Target, a PaaI family thioesterase from Betaproteobacteria: MSWTTEHWNDKLFMQWAGMRMLEVHDGKSRLELTIEPHHRGGAGTDAVNGAILSYMHDIVQGAAIRTLLRPEANALATITLHIDYIELLRAERTVVAEGRVVRIGRGVAFGESDVRDAAGRLCTRCVGTFRVIRSPAT

Starting antibody Fv, numbered sequentially along each chain: VH: QVQLVQSGSELKKPGASVRISCKASGYTFTDSYMNWVRQAPGQGLEWMGWINTGTGKPTYAQAFTGRFVFSLDTSVNTAYLQINSLEAGDTAVYYCARSDYDDYDYFDYWGQGTLVTVSS VL: QSALTQPPSASGSPGQSVTISCTGTSSALSSVFDVSWYQQHPGSAPKLIIYEDDERPSGVPDRFSGSKSGNTASLTVSGLQAEDEADYYCSSRASADSTVFGGGTKLTVL

Predicted complex (target, then binder):
Amino acid sequence: MSWTTEHWNDKLFMQWAGMRMLEVHDGKSRLELTIEPHHRGGAGTDAVNGAILSYMHDIVQGAAIRTLLRPEANALATITLHIDYIELLRAERTVVAEGRVVRIGRGVAFGESDVRDAAGRLCTRCVGTFRVIRSPAT
Amino acid sequence: QVQLVQSGSELKKPGASVRISCKASGYTFTDSYMNWVRQAPGQGLEWMGWINTGTGKPTYAQAFTGRFVFSLDTSVNTAYLQINSLEAGDTAVYYCARSDYDDYDYFDYWGQGTLVTVSS
Amino acid sequence: QSALTQPPSASGSPGQSVTISCTGTSSALSSVFDVSWYQQHPGSAPKLIIYEDDERPSGVPDRFSGSKSGNTASLTVSGLQAEDEADYYCSSRASADSTVFGGGTKLTVL
């Protein structure tokens, strides 16, 4: 069964992080962070912390990739995330990460994602690789 | 050696039904997908859908969501394509083709094809 | 209309090379999914000749090669021989649960 936004948003790790999946379809995803004081402190400023942004990139790419996996795929494990932190993110209330599939290969999937500020400036971008895990039939 | 052997050709009238079999050997039948591919006379290949041979769950291409039924008999390692309410436009060769249980997007072994002719 | 576009025909003389293209359209994401290629002689079932964009199954001659760039995959047949005269189809997934074939290319050896 394909994961809906409701299914994503029921996960404890999403709720704990203050994140909400807005869209998942056709190799694309949109993930929203509701910014709270504990998300801030990037580079000793009031910007969103870079580790929070890396958490967004991991989830949003995994979500995009999962929309294109065959139903028998049970898990998706991150192999690499390469993140460019280009500009500090000083959004006031919310921010959205956008993810998309680059390629689905044998047992390995490739994604990319970005986070932009309210003016559309690119703040972080990520390319990632993921291992696709399938359970044997039982 | 993997082998897919299909049932023989069929001559049918419009409105009848037909069931094509595809018997597999040489591998673990329940660890794969069985795909069905249609080729109308003089035309190209058209993917009709697949059935997961481990779970029995079929998936149909959008154009084939009505009169076409995929099924299995795992006791004899056989996949079936049933076509109901046959129309003249169903005249074609129907192939079964295996794909790997992993996320490989290719058909590595094919049946010999079954010609279904629908005429009045 | 197939979501993968192939030229309807191609030709070459014995010993030459021919390249057949396969380009993704609005519903097929050939750059995202692996492409496979099939050879079909008249009256016969298709046979897999290239998978995962550029891999050859055992028993397929190395004069068959595949490549992919962007949304376009290519099958190259070098050192053309008379038995290469056949129809060639590309295939790729179009979504999590759908697959598509190209319209096919008739290769003629002159």

All structures and effects described here were predicted by a model, and none was tested experimentally.

## Trial 1: VL Ser31Asn/Val32Pro

In silico, the VL Ser31Asn/Val32Pro variant's affinity fell far below that of the starting design, which remained the current lead. In CDR-L1, Ser31 had only grazed target Val102 and Arg103, whereas Val32 had rested against target Val101 and Arg103 and shared a backbone hydrogen bond with Ile104. The variant could not be placed reliably. Proline lacks an amide hydrogen and restricts the backbone, so it may have disrupted this pairing, although neither mutation was tried alone.

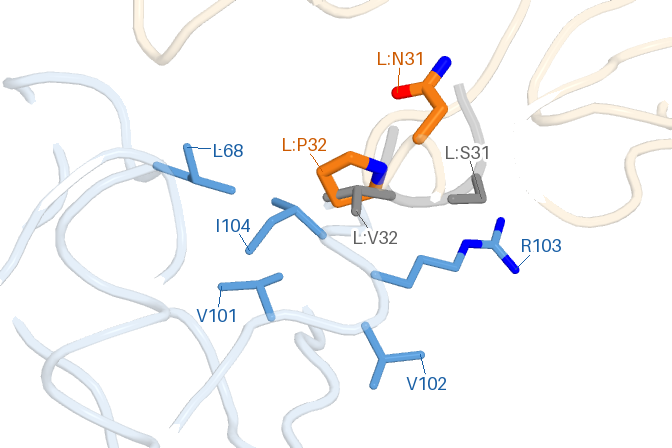
VL Ser31Asn/Val32Pro, with old side chains in gray, new ones in orange, and target residues including Val101, Arg103 and Ile104 in blue. Here and below, any dashes link polar atoms that lie close in one sampled model; the discussion ignores those that don't recur across predictions.

## Trial 2: VH Tyr101Asp

With VH Tyr101Asp in place, the binder was predicted to roughly match the current lead, and the mutation was not kept. This CDR-H3 tyrosine had lain against target Glu72 and hydrogen-bonded to the backbone of Ser135. Aspartate lost both contacts but preserved the hydrogen bond from its own backbone to target Arg134. Its negative charge near that arginine may have offset the losses.

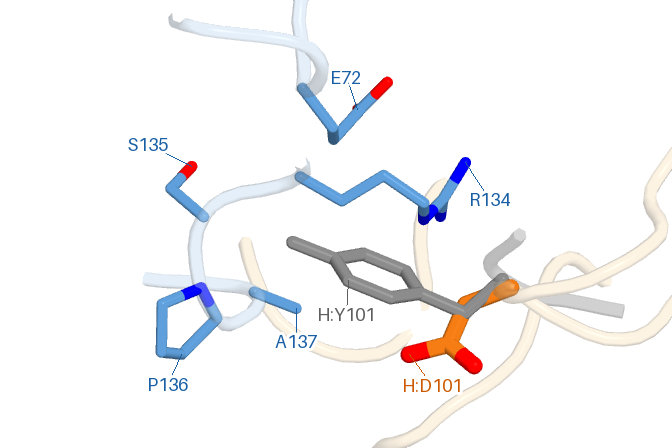
VH Tyr101Asp beside target Glu72, Arg134 and Ser135.

## Trial 3: VH Tyr104Phe

The VH Tyr104Phe variant was expected to bind about as well as the current lead, which stayed unchanged. The CDR-H3 tyrosine had only brushed target Arg70, while phenylalanine settled against both Arg70 and Arg134. The hydroxyl therefore seemed dispensable, and the added packing brought no clear benefit.

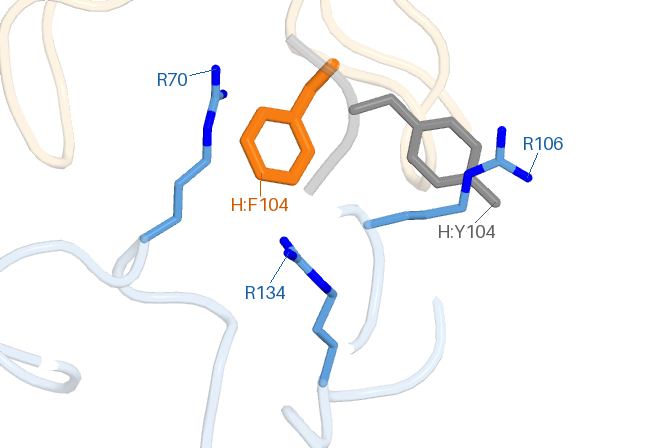
VH Tyr104Phe among target Arg70, Arg106 and Arg134.

## Trial 4: VH Tyr101Gln

The model flagged VH Tyr101Gln as probably binding more loosely than the current lead, and it was dropped. Glutamine gave up the tyrosine's packing and hydrogen bonds, retaining only a glancing contact with target Arg134. Unlike aspartate, it offered no charge that might compensate.

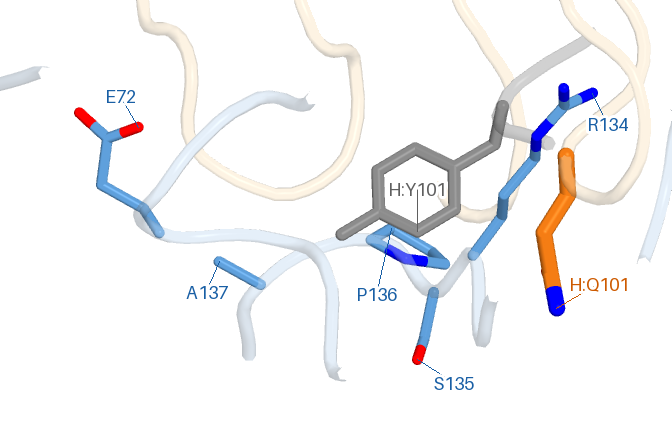
VH Tyr101Gln near target Glu72, Arg134 and Ser135.

## Trial 5: VL Phe33His

Per the model, VL Phe33His probably impaired recognition severely, so the current lead stood. The CDR-L1 phenylalanine had covered target Leu68 and Ile104, and no dependable binding mode emerged with histidine. A smaller, more polar ring was presumably a poor partner for these aliphatic side chains.

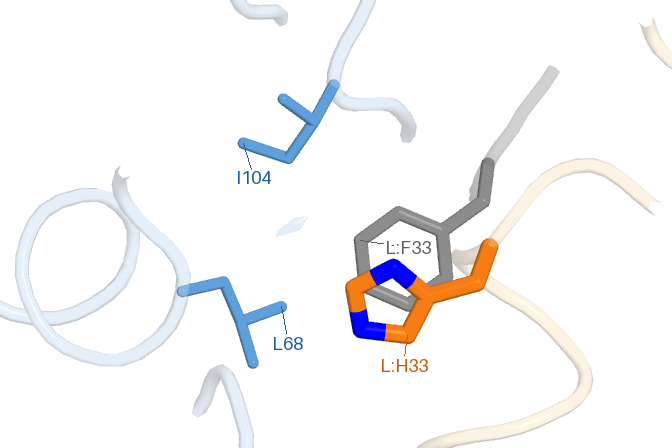
VL Phe33His with target Leu68 and Ile104.

## Trial 6: VH Tyr104Trp/VL Arg93Leu

Compared with the current lead, VH Tyr104Trp/VL Arg93Leu produced much looser predicted binding and was discarded. VH Tyr104 had made little contact, but VL Arg93 in CDR-L3 had hydrogen-bonded to the backbone of target Leu68, despite lying near the like-charged target Arg70. The new complex was too uncertain to interpret. Either the loss of that bond or the bulk of tryptophan could have been responsible.

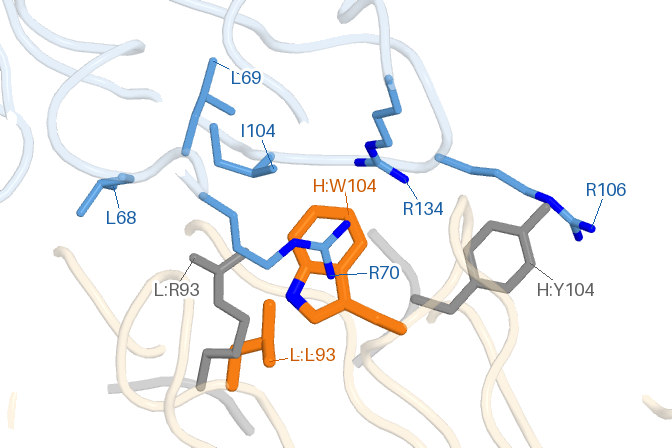
VH Tyr104Trp/VL Arg93Leu with target Leu68, Arg70, Arg106 and Arg134.

## Trial 7: VH Tyr101Leu

The VH Tyr101Leu variant's computed affinity declined relative to the current lead, and it was set aside. Like glutamine, leucine merely skimmed target Arg134, without the tyrosine's hydrogen bonds or its contact with target Glu72. Hydrophobic bulk alone apparently did not suffice. Of the replacements here, only aspartate held level, and only it kept the backbone bond to target Arg134.

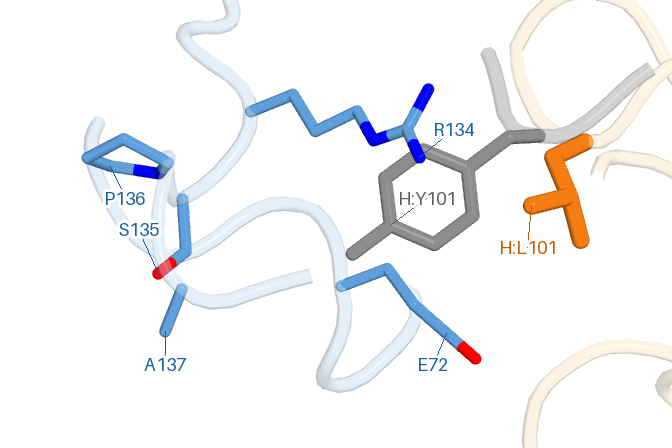
VH Tyr101Leu alongside target Glu72, Arg134 and Ser135.

## Trial 8: VL Arg93Asn

With VL Arg93Asn in place, the modelled binder fell far short of the current lead, which was retained. Asparagine removed a positive charge near target Arg70, yet the variant had no convincing placement. Arginine's long reach to the target Leu68 backbone probably mattered more than any repulsion, which could also explain trial 6.

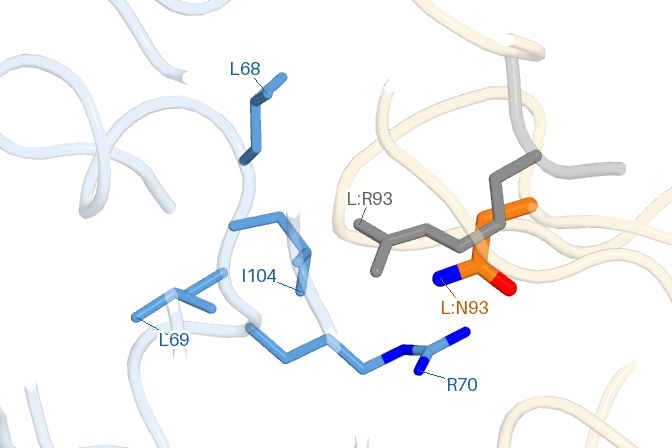
VL Arg93Asn near target Leu68, Leu69, Arg70 and Ile104.

## Trial 9: VH Thr55Lys/Ser99Glu

VH Thr55Lys/Ser99Glu was predicted to leave the Fv better able to bind, and this variant became the current lead. Neither original residue had touched the target consistently. Glu99 in CDR-H3 now formed a salt bridge with target Arg70, while Lys55 in CDR-H2 lightly contacted target Glu72 and Ser135 through Ala137. The salt bridge was a plausible source of the gain, but the two mutations were not separated.

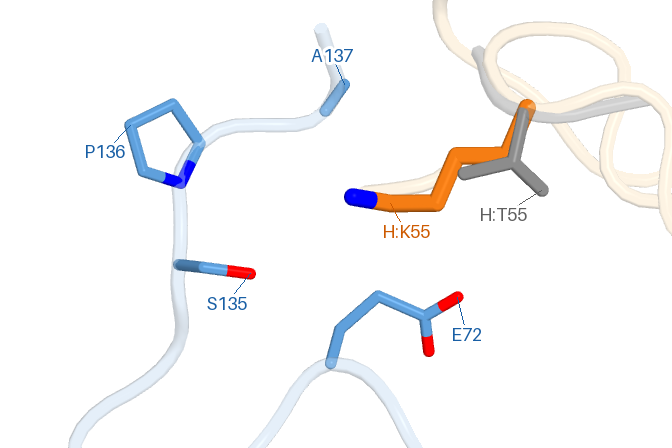
VH Thr55Lys beside target Glu72, Ser135, Pro136 and Ala137.

## Trial 10: VL Leu29Met/Phe33Val

VL Leu29Met/Phe33Val was flagged in silico as probably far looser than the current lead and went no further. Both original CDR-L1 residues had leaned on target Leu68, with the phenylalanine also reaching target Ile104. The variant yielded no trustworthy complex. Loss of the aromatic ring would fit trial 5, although methionine may have contributed.

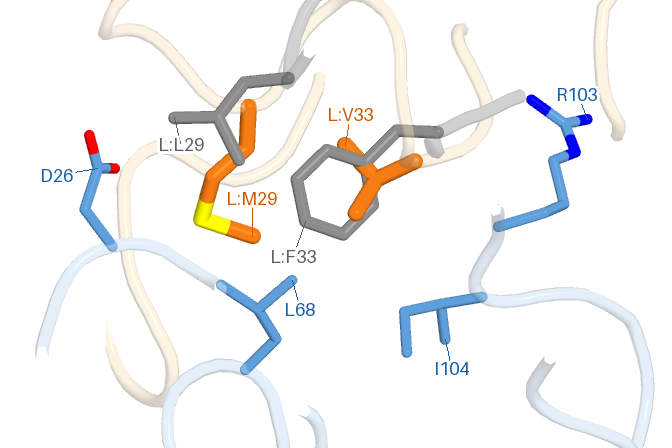
VL Leu29Met/Phe33Val with target Leu68, Arg103 and Ile104.

## Trial 11: VL Leu29Val

According to the model, VL Leu29Val probably enhanced recognition, and it joined the current lead. Valine gave up leucine's packing against target Leu68 and made no lasting contact of its own. Elsewhere, hydrogen bonds appeared from VH Tyr33 to target Arg134 and from VH Lys55 to the backbone of target Pro136. The local contacts did not explain the gain; the shorter side chain may have let the Fv sit differently.

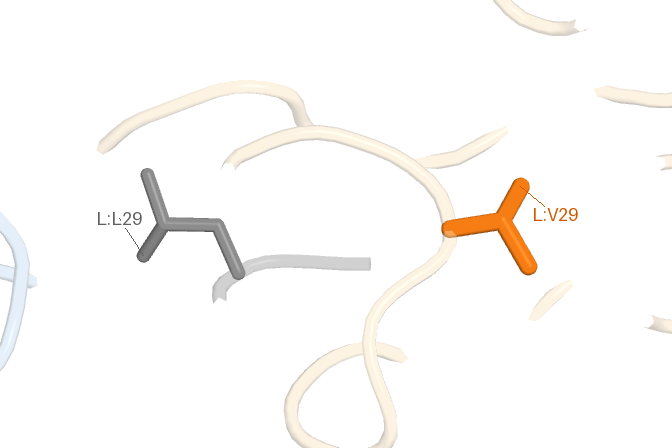
VL Leu29Val, with the previous binder overlaid on the new pose and no target residue near enough to draw.

## Trial 12: VL Ala96Lys

Against the current lead, VL Ala96Lys gave looser computed binding and was not adopted. Both alanine and lysine at this CDR-L3 position packed against target Leu68, so the contacts offered no clear cause. A long, positive side chain may have been unwelcome beside a hydrophobic residue on an arginine-rich surface.

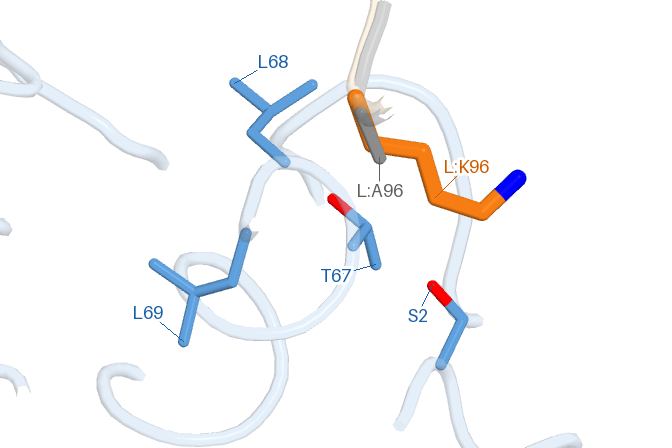
VL Ala96Lys near target Thr67, Leu68 and Leu69.

## Trial 13: VH Gly54Val/Asp105Tyr

In silico, the affinity of VH Gly54Val/Asp105Tyr dropped below that of the current lead, and neither mutation was kept. In CDR-H2, valine packed against target Thr138, which glycine had scarcely reached. In CDR-H3, tyrosine replaced aspartate's salt bridge to target Arg70 with a hydrogen bond and packing. VH Tyr33 and Tyr101 also stopped packing against target Glu72, and VH Lys55 lost its bond to target Pro136. The missing charge, a shift around the valine, or both may have been at fault.

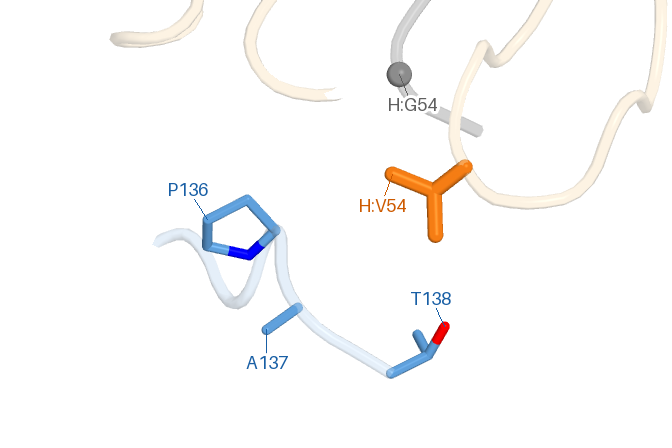
VH Gly54Val beside target Pro136, Ala137 and Thr138.

## Trial 14: VH Lys55Trp/VL Arg93Gln

Carrying VH Lys55Trp/VL Arg93Gln, the binder was predicted to underperform the current lead by a wide margin, and the pair was dropped. Tryptophan lay against target Glu72, Ser135 and Ala137 instead of bonding to the Pro136 backbone. Glutamine hydrogen-bonded to target Arg70 instead of the Leu68 backbone. VH Tyr104 gained a bond to target Arg134, while VH Tyr101 lost its packing against target Pro136. Losing the bonds to the target backbone probably outweighed the new contacts, though neither mutation could be blamed alone.

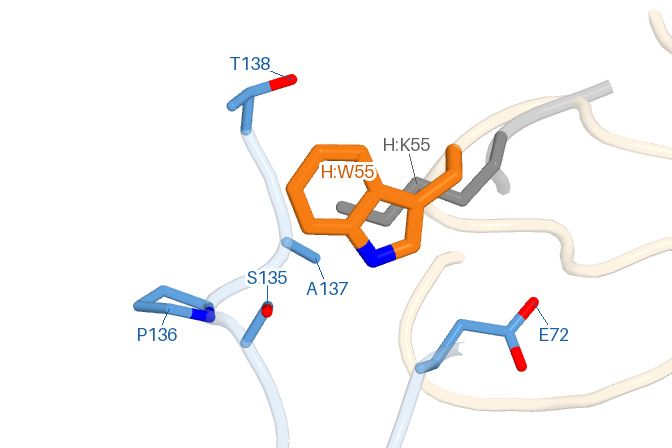
VH Lys55Trp with target Glu72 and Ser135 through Thr138.

## Trial 15: VL Glu52Asp

VL Glu52Asp was expected to leave the Fv better able to bind than the current lead, and it was kept. The CDR-L2 glutamate had formed a salt bridge with target Arg106 in the starting design but by now hardly touched it. Aspartate restored the bridge, suggesting that the shorter side chain positioned the same charge better. Hydrogen bonds also formed between VH Lys55 and the target Ala137 backbone, and between the VH Tyr104 backbone and target Arg106. A like-charge approach of VL Lys68 to target Arg103 disappeared, but that had also happened in unsuccessful trials 12 and 14.

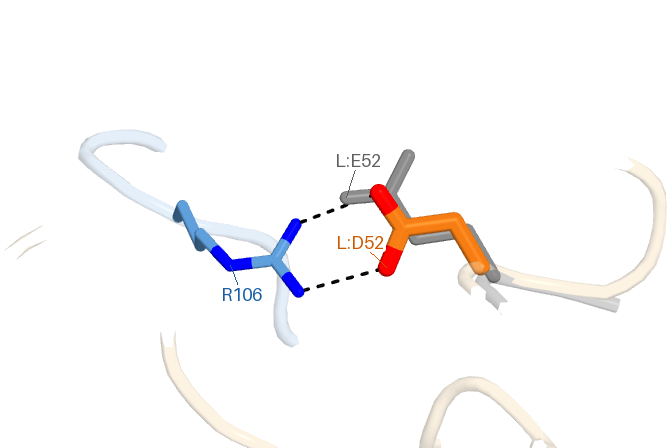
VL Glu52Asp next to target Arg106.

## Final design and what the predictions favored

The best design combined VH Thr55Lys/Ser99Glu with VL Leu29Val/Glu52Asp. Its interface was modelled with confidence, and it was predicted to bind far better than the starting design.

Final sequence: VH: QVQLVQSGSELKKPGASVRISCKASGYTFTDSYMNWVRQAPGQGLEWMGWINTGKGKPTYAQAFTGRFVFSLDTSVNTAYLQINSLEAGDTAVYYCAREDYDDYDYFDYWGQGTLVTVSS VL: QSALTQPPSASGSPGQSVTISCTGTSSAVSSVFDVSWYQQHPGSAPKLIIYDDDERPSGVPDRFSGSKSGNTASLTVSGLQAEDEADYYCSSRASADSTVFGGGTKLTVL

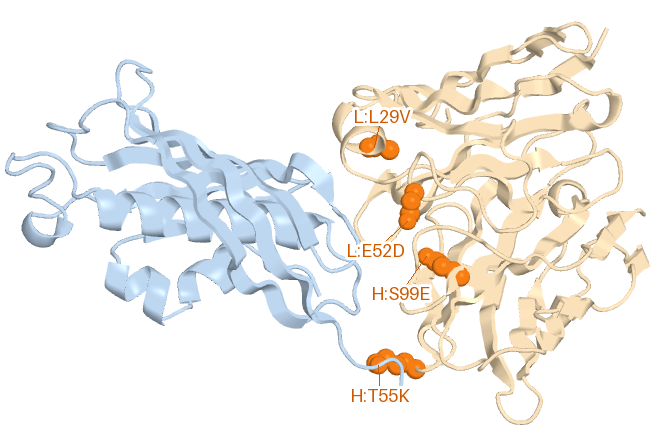
The final complex, with the target in pale blue, the binder in pale orange and the mutated side chains as orange spheres.

The predictions favored well-placed acidic side chains facing the target's arginines. In the final model, VH Glu99 and Asp105 paired with target Arg70, VH Asp103 and VL Asp52 with target Arg106, and VL Asp34 with target Arg103. The target's hydrophobic Leu68 and Ile104 were best served by nonpolar partners: the ring of VL Phe33, the small VL Ala96, and VL Val32 with its backbone hydrogen bond. Nearby, valine was preferred to leucine at VL position 29.

Hydrogen bonds to the target backbone came from the long side chains of VL Arg93, VH Lys55 and VH Tyr101. Around target Arg70, Glu72 and Arg134, VH Tyr33, Trp50 and Tyr104 supplied aromatic packing, with phenylalanine tolerated at the last position.

Every variant that replaced VL Phe33 or Arg93 fared far worse in the model, as did the one containing proline at VL position 32. The predictions also disfavored lysine at VL position 96, leucine or glutamine at VH position 101, and the combination VH Gly54Val/Asp105Tyr.